Substitutions in an antibody Fv against an Spx/MgsR family regulator

Our target is a transcriptional regulator of the Spx/MgsR family from Gammaproteobacteria.

Here is the target sequence: MQSFLYGIPNCDTVRKARTWLEQAQIPYTFYDIRTQGLSADLIQTWIALFGWQALVNKRSTTWRQLTDAQKADLNEQTLIPLLIEYPTLLKRPLYQDTQGGLLGFQAQQWQAYFANHQEKHPSI

And here is the starting Fv, with VH and VL each numbered sequentially: VH: EVQLVQSGAEVKKPGSSVKVSCKASGYTSTIAAYSWVRQAPGQGLEWMGVINTLIDKTNYAQKFQGRVTITADESTSTAYMELSSLRSEDTAVYYCARSELLSDEGGPYWGQGTLVTVSS VL: NFMLTQPHSVSESPGKTVTISCTRSSGNIGDSTVQWYQQRPGSAPTTVIYENKNRPSGVPDRFSGSIDSSSNSASLTISGLKTEDEADYYCQSYDNSVSTFVFGGGTKLTVL

The predicted pose of the binder on its target:
């Protein structure tokens, strides 16, 4: 079973999501996006899953330092190298398993996601 | 604030079973994880297992697999731990610990503990 | 499967600072979050740190938690030590490979 939680270890919402997953007994592998970096293939998977606009962390210092021209030039293609160079532009936490994913931690949204992965019948 | 009240102390004979209850109140959501942790006299805390009411999933420590059953009744906000084939080394205080899954308020809240004494 | 190792006992004088370590035997301490519990004699445990460094409501800010990847450990630090801090302290983490919680062996804190 391959499930990943992407983020930065000291980020409050990332820690909340990790503890939430642990308490809920949902397995995950933590991926430190700052130290381990991001690949184009991974980002393309996330663009297909969430759309490129949802991936951008507009609260980051890096976002505030982008020029208006850079912000206007953002699209599916231009976001990829920008995220590789500046992983902190990624909205976090990002959870991904084989069935889909979640972006940004909200306990009610996360509860609803995992409730849909559990079918109520004897085989579970 | 969340409060957990456990059932009273029990004295059991070897080979029998015990079922300890843990009733929660003061929570903001019925969706929770209930862990059971025991402490033998003079010893540390030992995790036994958990039930996650979000996905109705249980998980048990390998040491207790086959002897422990953890259940929950959401209508009464009560978790249960049943331990079978009791031995004298199962004499311990049994604690429940509850973590809310729709809230990020603090760590788990602990019940007062239930002493189970296994003697002939 | 990993173990969490704590010192058996620590002691320090009132007003001083004590640090209790929690060392993970295999894998990385940063793979999961760490919680800390206080247990006074004859009482149930209570949570003093969750999510590595967060304090529940009512826990004084002189309690702090930290993670050190280089030593593969977590630490509980209690500054301004008070006699009421005399208790057993347990760290707890999560084993992602088997979805189980792991407790450290506990540390008896004596305030002299």
């Amino acid at each position: 079973m391959q499930s990943f939680l992407y983020g930065i270890p000291n980020c409050d919402t990332v820690r909340k999501a990790r503890t939430w997953l642990e308490q809920a007994q949902i397995p995950y592998t933590f991926y430190d996006i700052r130290t381990q970096g991001l690949s184009a293939d991974l980002i393309q998977t996330w663009i297909a899953l969430f759309g490129w606009q949802a991936l951008v962390n507009k609260r980051s210092t890096t976002w505030r330092q982008l020029t208006d021209a850079q912000k206007a030039d953002l699209n599916e293609q231009t976001l990829i190298p920008l995220l590789i160079e500046y992983p902190t532009l990624l909205k976090r936490p990002l959870y991904q398993d084989t069935q889909g994913g979640l972006l940004g931690f909200q306990a009610q949204q996360w509860q609803a996601y995992f409730a849909n992965h559990q079918e109520k019948h004897p085989s579970i | 604030e969340v409060q957990l009240v456990q059932s009273g102390a029990e004295v059991k004979k070897p080979g029998s079973s015990v079922k300890v209850s843990c009733k929660a109140s003061g929570y903001t959501s019925t969706i929770a994880a209930y862990s059971w942790v025991r402490q033998a006299p003079g010893q540390g805390l030992e995790w036994m297992g958990v039930i996650n009411t979000l996905i109705d999933k249980t998980n048990y420590a390998q040491k207790f697999q086959g002897r422990v059953t953890i259940t929950a009744d959401e209508s009464t906000s009560t978790a249960y731990m049943e331990l079978s084939s009791l031995r004298s080394e199962d004499t311990a205080v049994y604690y429940c610990a509850r973590s809310e899954l729709l809230s990020d308020e603090g760590g788990p809240y602990w019940g007062q503990g239930t002493l189970v004494t296994v003697s002939s | 499967n990993f173990m969490l190792t704590q010192p058996h006992s620590v002691s320090e004088s009132p007003g001083k600072t004590v640090t209790i370590s929690c060392t993970r035997s295999s894998g990385n301490i940063g793979d999961s979050t760490v919680q800390w519990y206080q247990q006074r004699p004859g009482s149930a445990p209570t949570t003093v740190i969750y999510e590595n460094k967060n304090r529940p409501s009512g826990v004084p800010d002189r309690f702090s938690g930290s993670i050190d990847s280089s030593s593969n450990s977590a630490s509980l630090t209690i500054s301004g030590l008070k006699t009421e801090d005399e208790a057993d302290y347990y760290c707890q983490s999560y084993d992602n490979s088997v979805s189980t919680f792991v407790f450290g062996g506990g540390t008896k804190l004596t305030v002299l």

Nothing here comes from a measurement; every structure and every effect on binding is a prediction.

We begin with VH I55N, and with it the binder is expected to bind less tightly. The isoleucine, in CDR-H2, rests against target Q118. Asparagine is similar in size but polar, so it may be a poor substitute for that hydrocarbon surface. The variant cannot be placed reliably on the target, which leaves this as an inference. The starting sequence remains our working design.

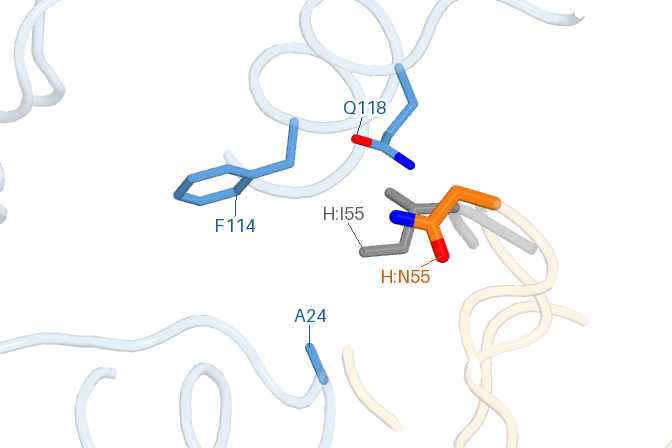
VH I55N is laid onto the earlier design's pose, with the old side chain in gray, the new one in orange and target A24, F114 and Q118 in blue. Only one of the repeated predictions is pictured each time, with dashes for its possible hydrogen bonds; the text counts only contacts that most of the models share.

For VL D31W together with VL N96L, the model expects binding to fall sharply. In the working design, the backbone of VL D31 in CDR-L1 hydrogen-bonds to target R18, while VL N96 in CDR-L3 lies against target Y28 and bonds to its backbone. Leucine has no side-chain group to make such a bond, and tryptophan puts a bulky ring where there was a negative charge near an arginine. Either could do harm, but with two substitutions and no trustworthy structure we cannot divide the blame. We keep neither.

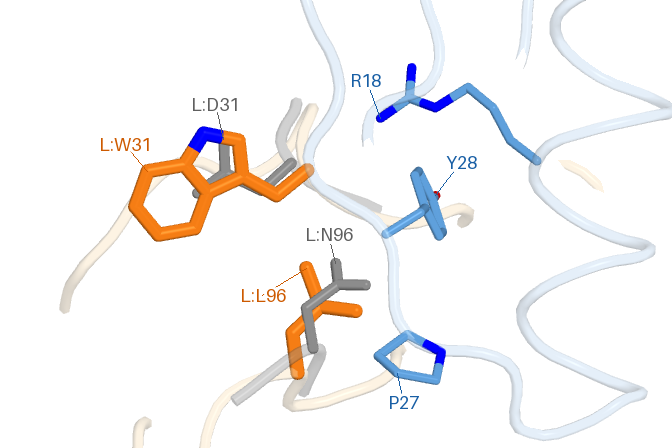
VL D31W and VL N96L are laid onto the earlier design's pose beside target R18, P27 and Y28.

With VH S99F, in CDR-H3, the binder is predicted to hold the target more firmly. Serine touches only target Q23, whereas phenylalanine reaches both Q23 and W20 on the same helix. Nearby, VL F101 also comes into contact with target Q23. The ring probably fills space that serine leaves open, burying more surface beside an aromatic partner. This variant becomes the working design.

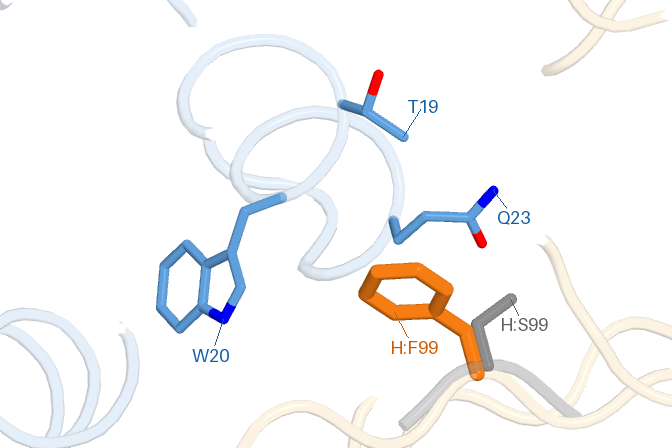
VH S99F is shown with target T19, W20 and Q23.

Once VL S99Y is made, the binder is expected to grip the target about as tightly as the working design does. This serine, in CDR-L3, only grazes target Q25 and P27, and the tyrosine settles against P27. Aromatic rings often pair well with proline, yet here the added contact brings no clear benefit, so the serine stays.

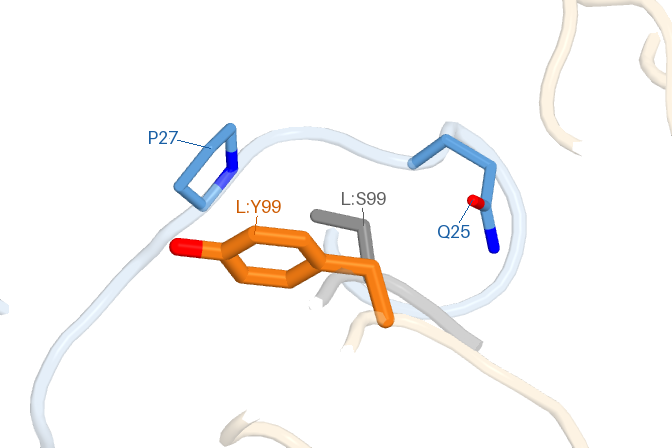
VL S99Y is shown with target Q25 and P27.

For VL Y94Q, the predicted interface is far worse than that of the working design. The tyrosine, also in CDR-L3, lies against target E22. Glutamine can still form hydrogen bonds, but it lacks the broad, rigid face of the ring, which may support both this contact and the shape of the loop. There is no dependable picture of how the variant would sit on the target. We keep the tyrosine.

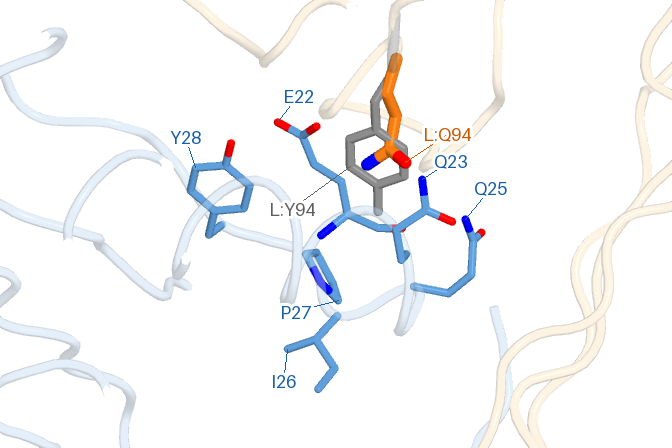
VL Y94Q is shown with the target stretch from E22 to Y28.

With VH I55R and VL N96S together, the binder is expected to bind just about as tightly. The arginine gives up the isoleucine's contact with target Q118 and only brushes target I26, F114 and E119. At VL 96, packing against target Y28 gives way to a hydrogen bond from serine to the Y28 backbone. Elsewhere, VH F99 reaches target T19 and VH L102 reaches target A107, while VH L54 loses target A115. These gains and losses may roughly cancel, and neither substitution is carried forward.

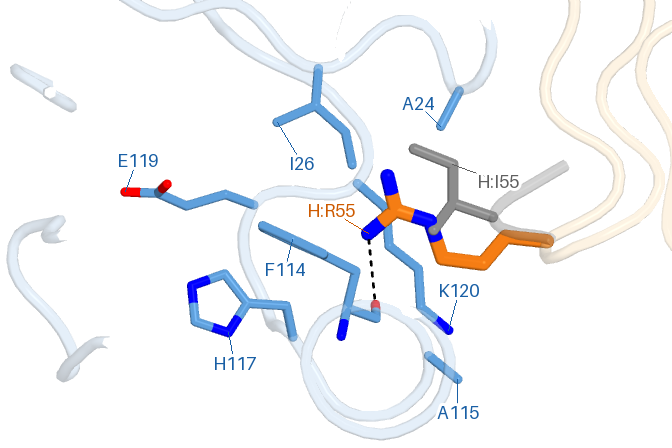
VH I55R is shown with nearby target residues, including I26, F114, A115 and E119.

For VH E100D with VL K53W, the model expects binding to rise. In CDR-L2, VL K53 lies against target R15, bringing two positive charges close together. Tryptophan keeps that contact without the repulsion and also reaches target N10. At VH 100, in CDR-H3, neither acidic residue makes lasting contact with the target. The tryptophan offers the more visible explanation, but the substitutions come as a pair, so we cannot credit either alone. Both enter the working design.

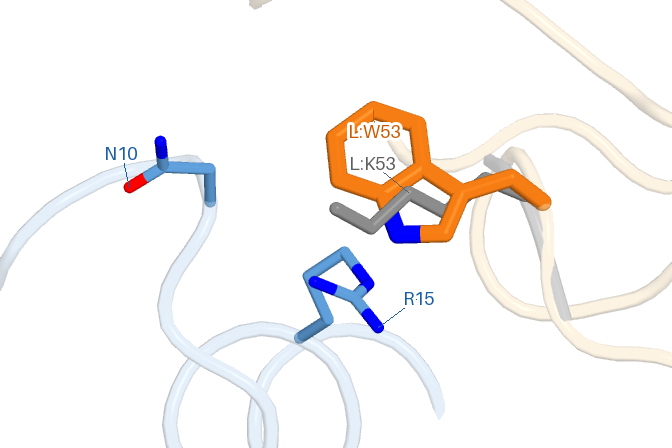
VL K53W is shown with target N10 and R15.

With VH N59Q, the modelled binder holds the target about as firmly as before. The asparagine, in CDR-H2, hydrogen-bonds to target Q25. Glutamine carries the same amide one carbon farther out and scarcely meets that residue. This particular bond seems to contribute little, perhaps because water can satisfy the same groups. We stay with asparagine.

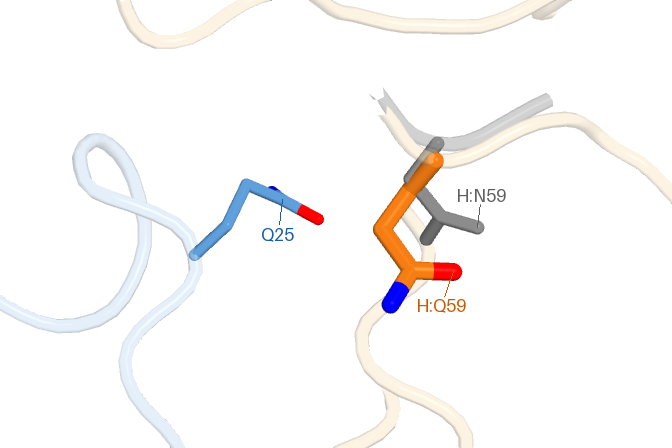
VH N59Q is shown with target Q25.

Once VH L54G is made, the binder is predicted to grip the target more tightly than the working design does. The leucine, in CDR-H2, sits against target W20, Q111 and A115, while glycine only skims Q111 and A115. Contact is lost, so the contacts alone do not explain the gain. The leucine may be crowding this spot, or glycine may let the loop turn with less strain. We carry the glycine forward.

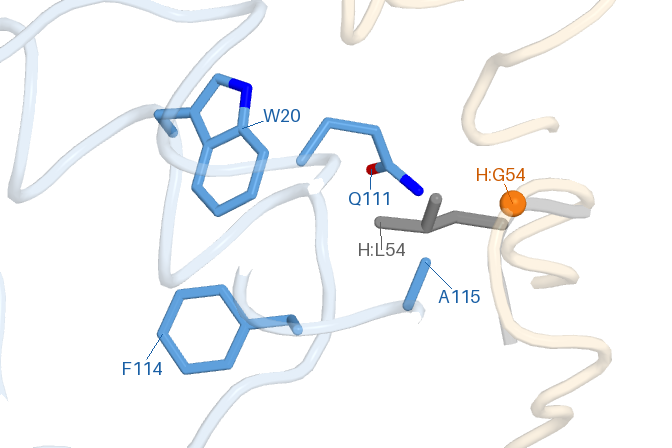
VH L54G is shown with target W20, Q111, F114 and A115.

For VL W53K, which puts the lysine back, the predicted interface is about equal to that of the working design. The contact with target N10 disappears, and a positive charge again sits beside target R15, apparently at little cost. That should make us cautious about attributing the earlier paired gain to tryptophan. VH D100 may have contributed indirectly, or the balance may have shifted with VH G54 in place. The working design keeps its tryptophan.

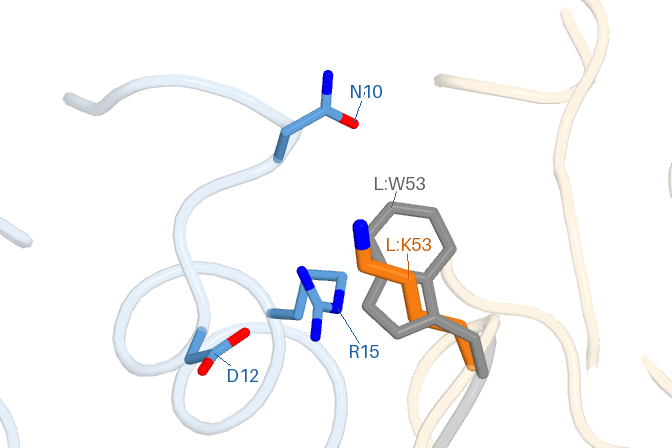
VL W53K is shown with target N10, D12 and R15.

With VH I55R and VH L102G, the binder is expected to bind less tightly. This time the arginine hydrogen-bonds to target Q118, replacing the isoleucine's packing. In CDR-H3, the leucine lies across target Q108 and Q111, whereas glycine hardly reaches A107 and Q108. VH K57 also loses its contacts with target Q25, and VH D104 loses its bond to the backbone of target A107, although VH L101 gains contact with target Q23. Since the arginine was tolerated in an earlier pair, the missing leucine is a reasonable suspect, but the surrounding sequence differs and neither substitution is isolated. We leave both behind.

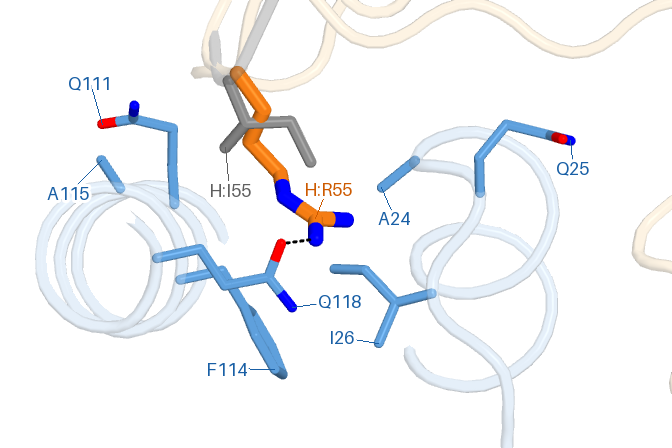
VH I55R is shown with nearby target residues, including Q25, F114, A115 and Q118.

For VH I55N, now made in the current working design, the model expects binding to fall steeply. The isoleucine's contact with target Q118 is gone, and asparagine finds no stable partner. VH K57 again loses both its packing and its hydrogen bond at target Q25, while VH N59 comes to rest against that residue. Asparagine has now fared worse in two backgrounds, which suggests that the isoleucine helps seat CDR-H2. The long hydrocarbon stem of arginine might do some of the same work. We keep the isoleucine.

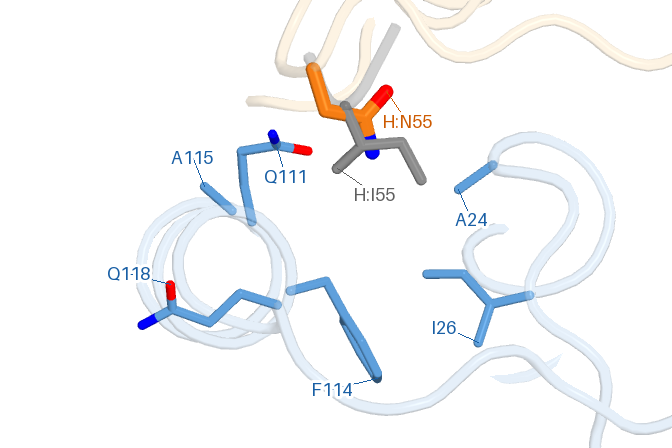
VH I55N is shown with target A24, I26, Q111, F114, A115 and Q118.

With VH G107R and VL S32N, the binder is predicted to hold the target more firmly. In CDR-L1, the serine makes only glancing contact with target R18, E22 and Y28, while the longer asparagine hydrogen-bonds to E22. Its neighbour VL T33 shifts from target R18 and E22 toward R15. VL E51 gains a salt bridge with target K16, and VH A33 meets target Q23. VH 107, in CDR-H3, has no persistent target contact as either glycine or arginine. The new hydrogen bond is a plausible contributor, though the arginine could act through the shape of its loop. Both substitutions join the working design.

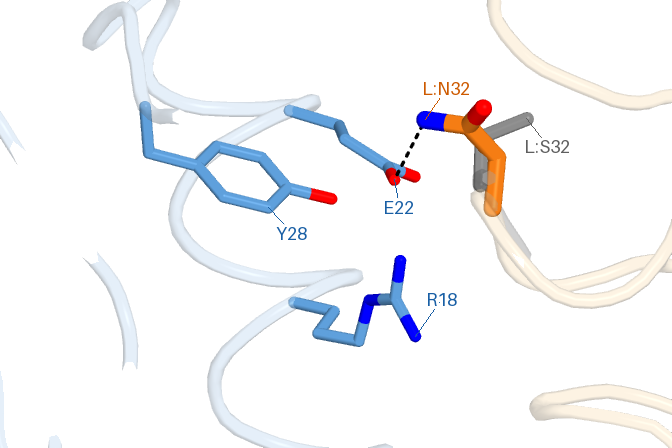
VL S32N is shown with target R18, E22 and Y28.

Once VH G54Q and VL S99N are made, the binder is expected to grip the target more loosely than the working design does. Glutamine presses against target Q111 and A115, which glycine only skims. At VL 99, the backbone hydrogen bond to target Q25 is present with either side chain. The result fits the earlier preference for glycine over leucine at VH 54, although we cannot exclude a cost from the VL substitution. Neither is kept.

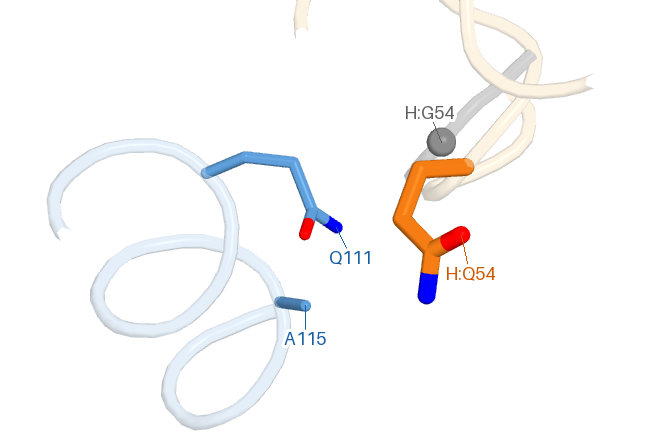
VH G54Q is shown with target Q111 and A115.

For VL F101L, the computed interface is roughly as good as that of the working design. The phenylalanine, in CDR-L3, contacts target E22 and Q23, and the smaller leucine only just reaches Q23. VH A33 loses target Q23 and VL T33 loses target R15. In exchange, VL T33 settles against target T19 and bonds through its backbone to E22, and the backbone of VH G54 bonds to target Q111. These adjustments may compensate for the missing ring. The phenylalanine stays.

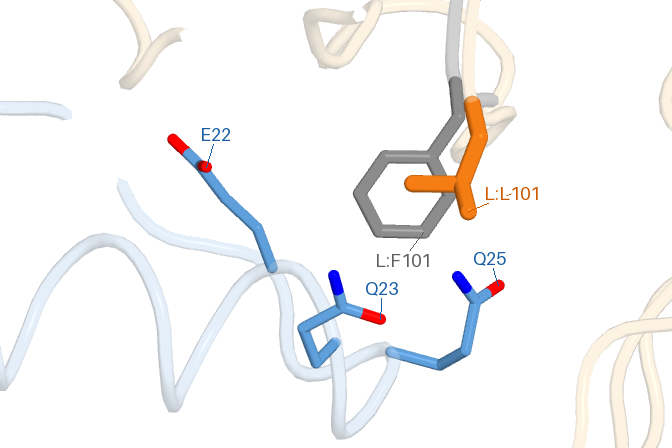
VL F101L is shown with target E22, Q23 and Q25.

With VL E51D, in CDR-L2, the binder is expected to bind about as tightly as before. The shorter aspartate keeps the backbone hydrogen bond to target R15 and the packing against R15 and T19. It loses target K16, salt bridge included, but gains a hydrogen bond to T19. Elsewhere, VH I55 meets target A115, VL T33 leaves target R15, and the backbone bonds from VH D104 to target K16 and from VL S99 to target Q25 drop out. The salt bridge therefore appears replaceable. We retain the glutamate.

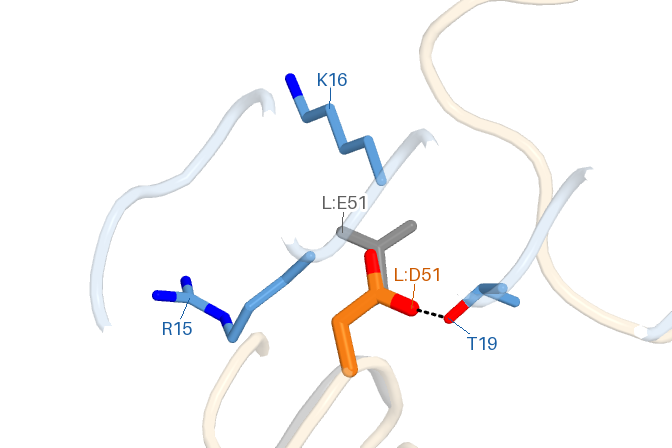
VL E51D is shown with target R15, K16 and T19.

The best design overall carries VH L54G, S99F, E100D and G107R, together with VL S32N and K53W. Its predicted binding is far better than that of the start, and its interface is modelled with confidence.

Here is its sequence: VH: EVQLVQSGAEVKKPGSSVKVSCKASGYTSTIAAYSWVRQAPGQGLEWMGVINTGIDKTNYAQKFQGRVTITADESTSTAYMELSSLRSEDTAVYYCARFDLLSDEGRPYWGQGTLVTVSS VL: NFMLTQPHSVSESPGKTVTISCTRSSGNIGDNTVQWYQQRPGSAPTTVIYENWNRPSGVPDRFSGSIDSSSNSASLTISGLKTEDEADYYCQSYDNSVSTFVFGGGTKLTVL

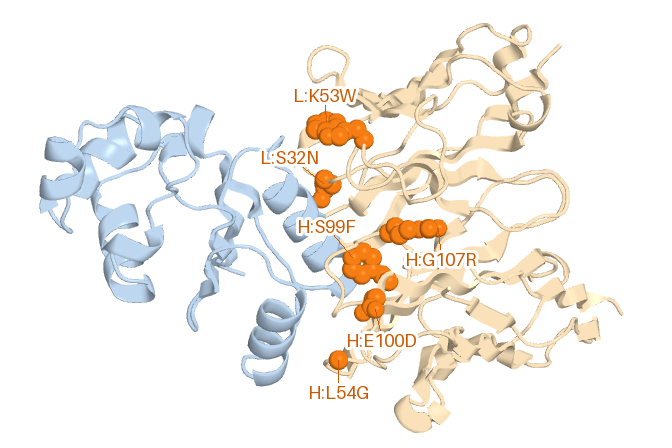
The whole final complex is shown with the target in pale blue, the binder in pale orange and the side chains that differ from the start as orange spheres.

So what does this target want from a binder? The predictions favor covering its helix from R15 to A24 with both chains. They favor aromatic rings at VH 99, against target T19, W20 and Q23, and at VL 94, against target E22. Around these lie hydrogen bonds from CDR-L1 to target R18, T19 and E22, and from CDR-H2 to target A24 and Q25. Asparagine at VL 32 fits this pattern, although its benefit is seen only together with VH R107. Tryptophan at VL 53 likewise gains only as part of a pair, with VH D100, and lysine later does about as well.

Toward the target's Q108 to Q118 stretch, the predictions favor glycine at VH 54 beside a hydrophobic isoleucine at VH 55, and probably leucine at VH 102. There is more latitude at VH 59 and at VL 51, 99 and 101, where the single substitutions tried make little difference.

The predictions argue against asparagine at VH 55, glutamine at VL 94, a bulky side chain at VH 54, and the combination of tryptophan at VL 31 with leucine at VL 96. They favor added bulk where VH 99 meets the target's helix, and as little as possible where VH 54 approaches target Q111 and A115.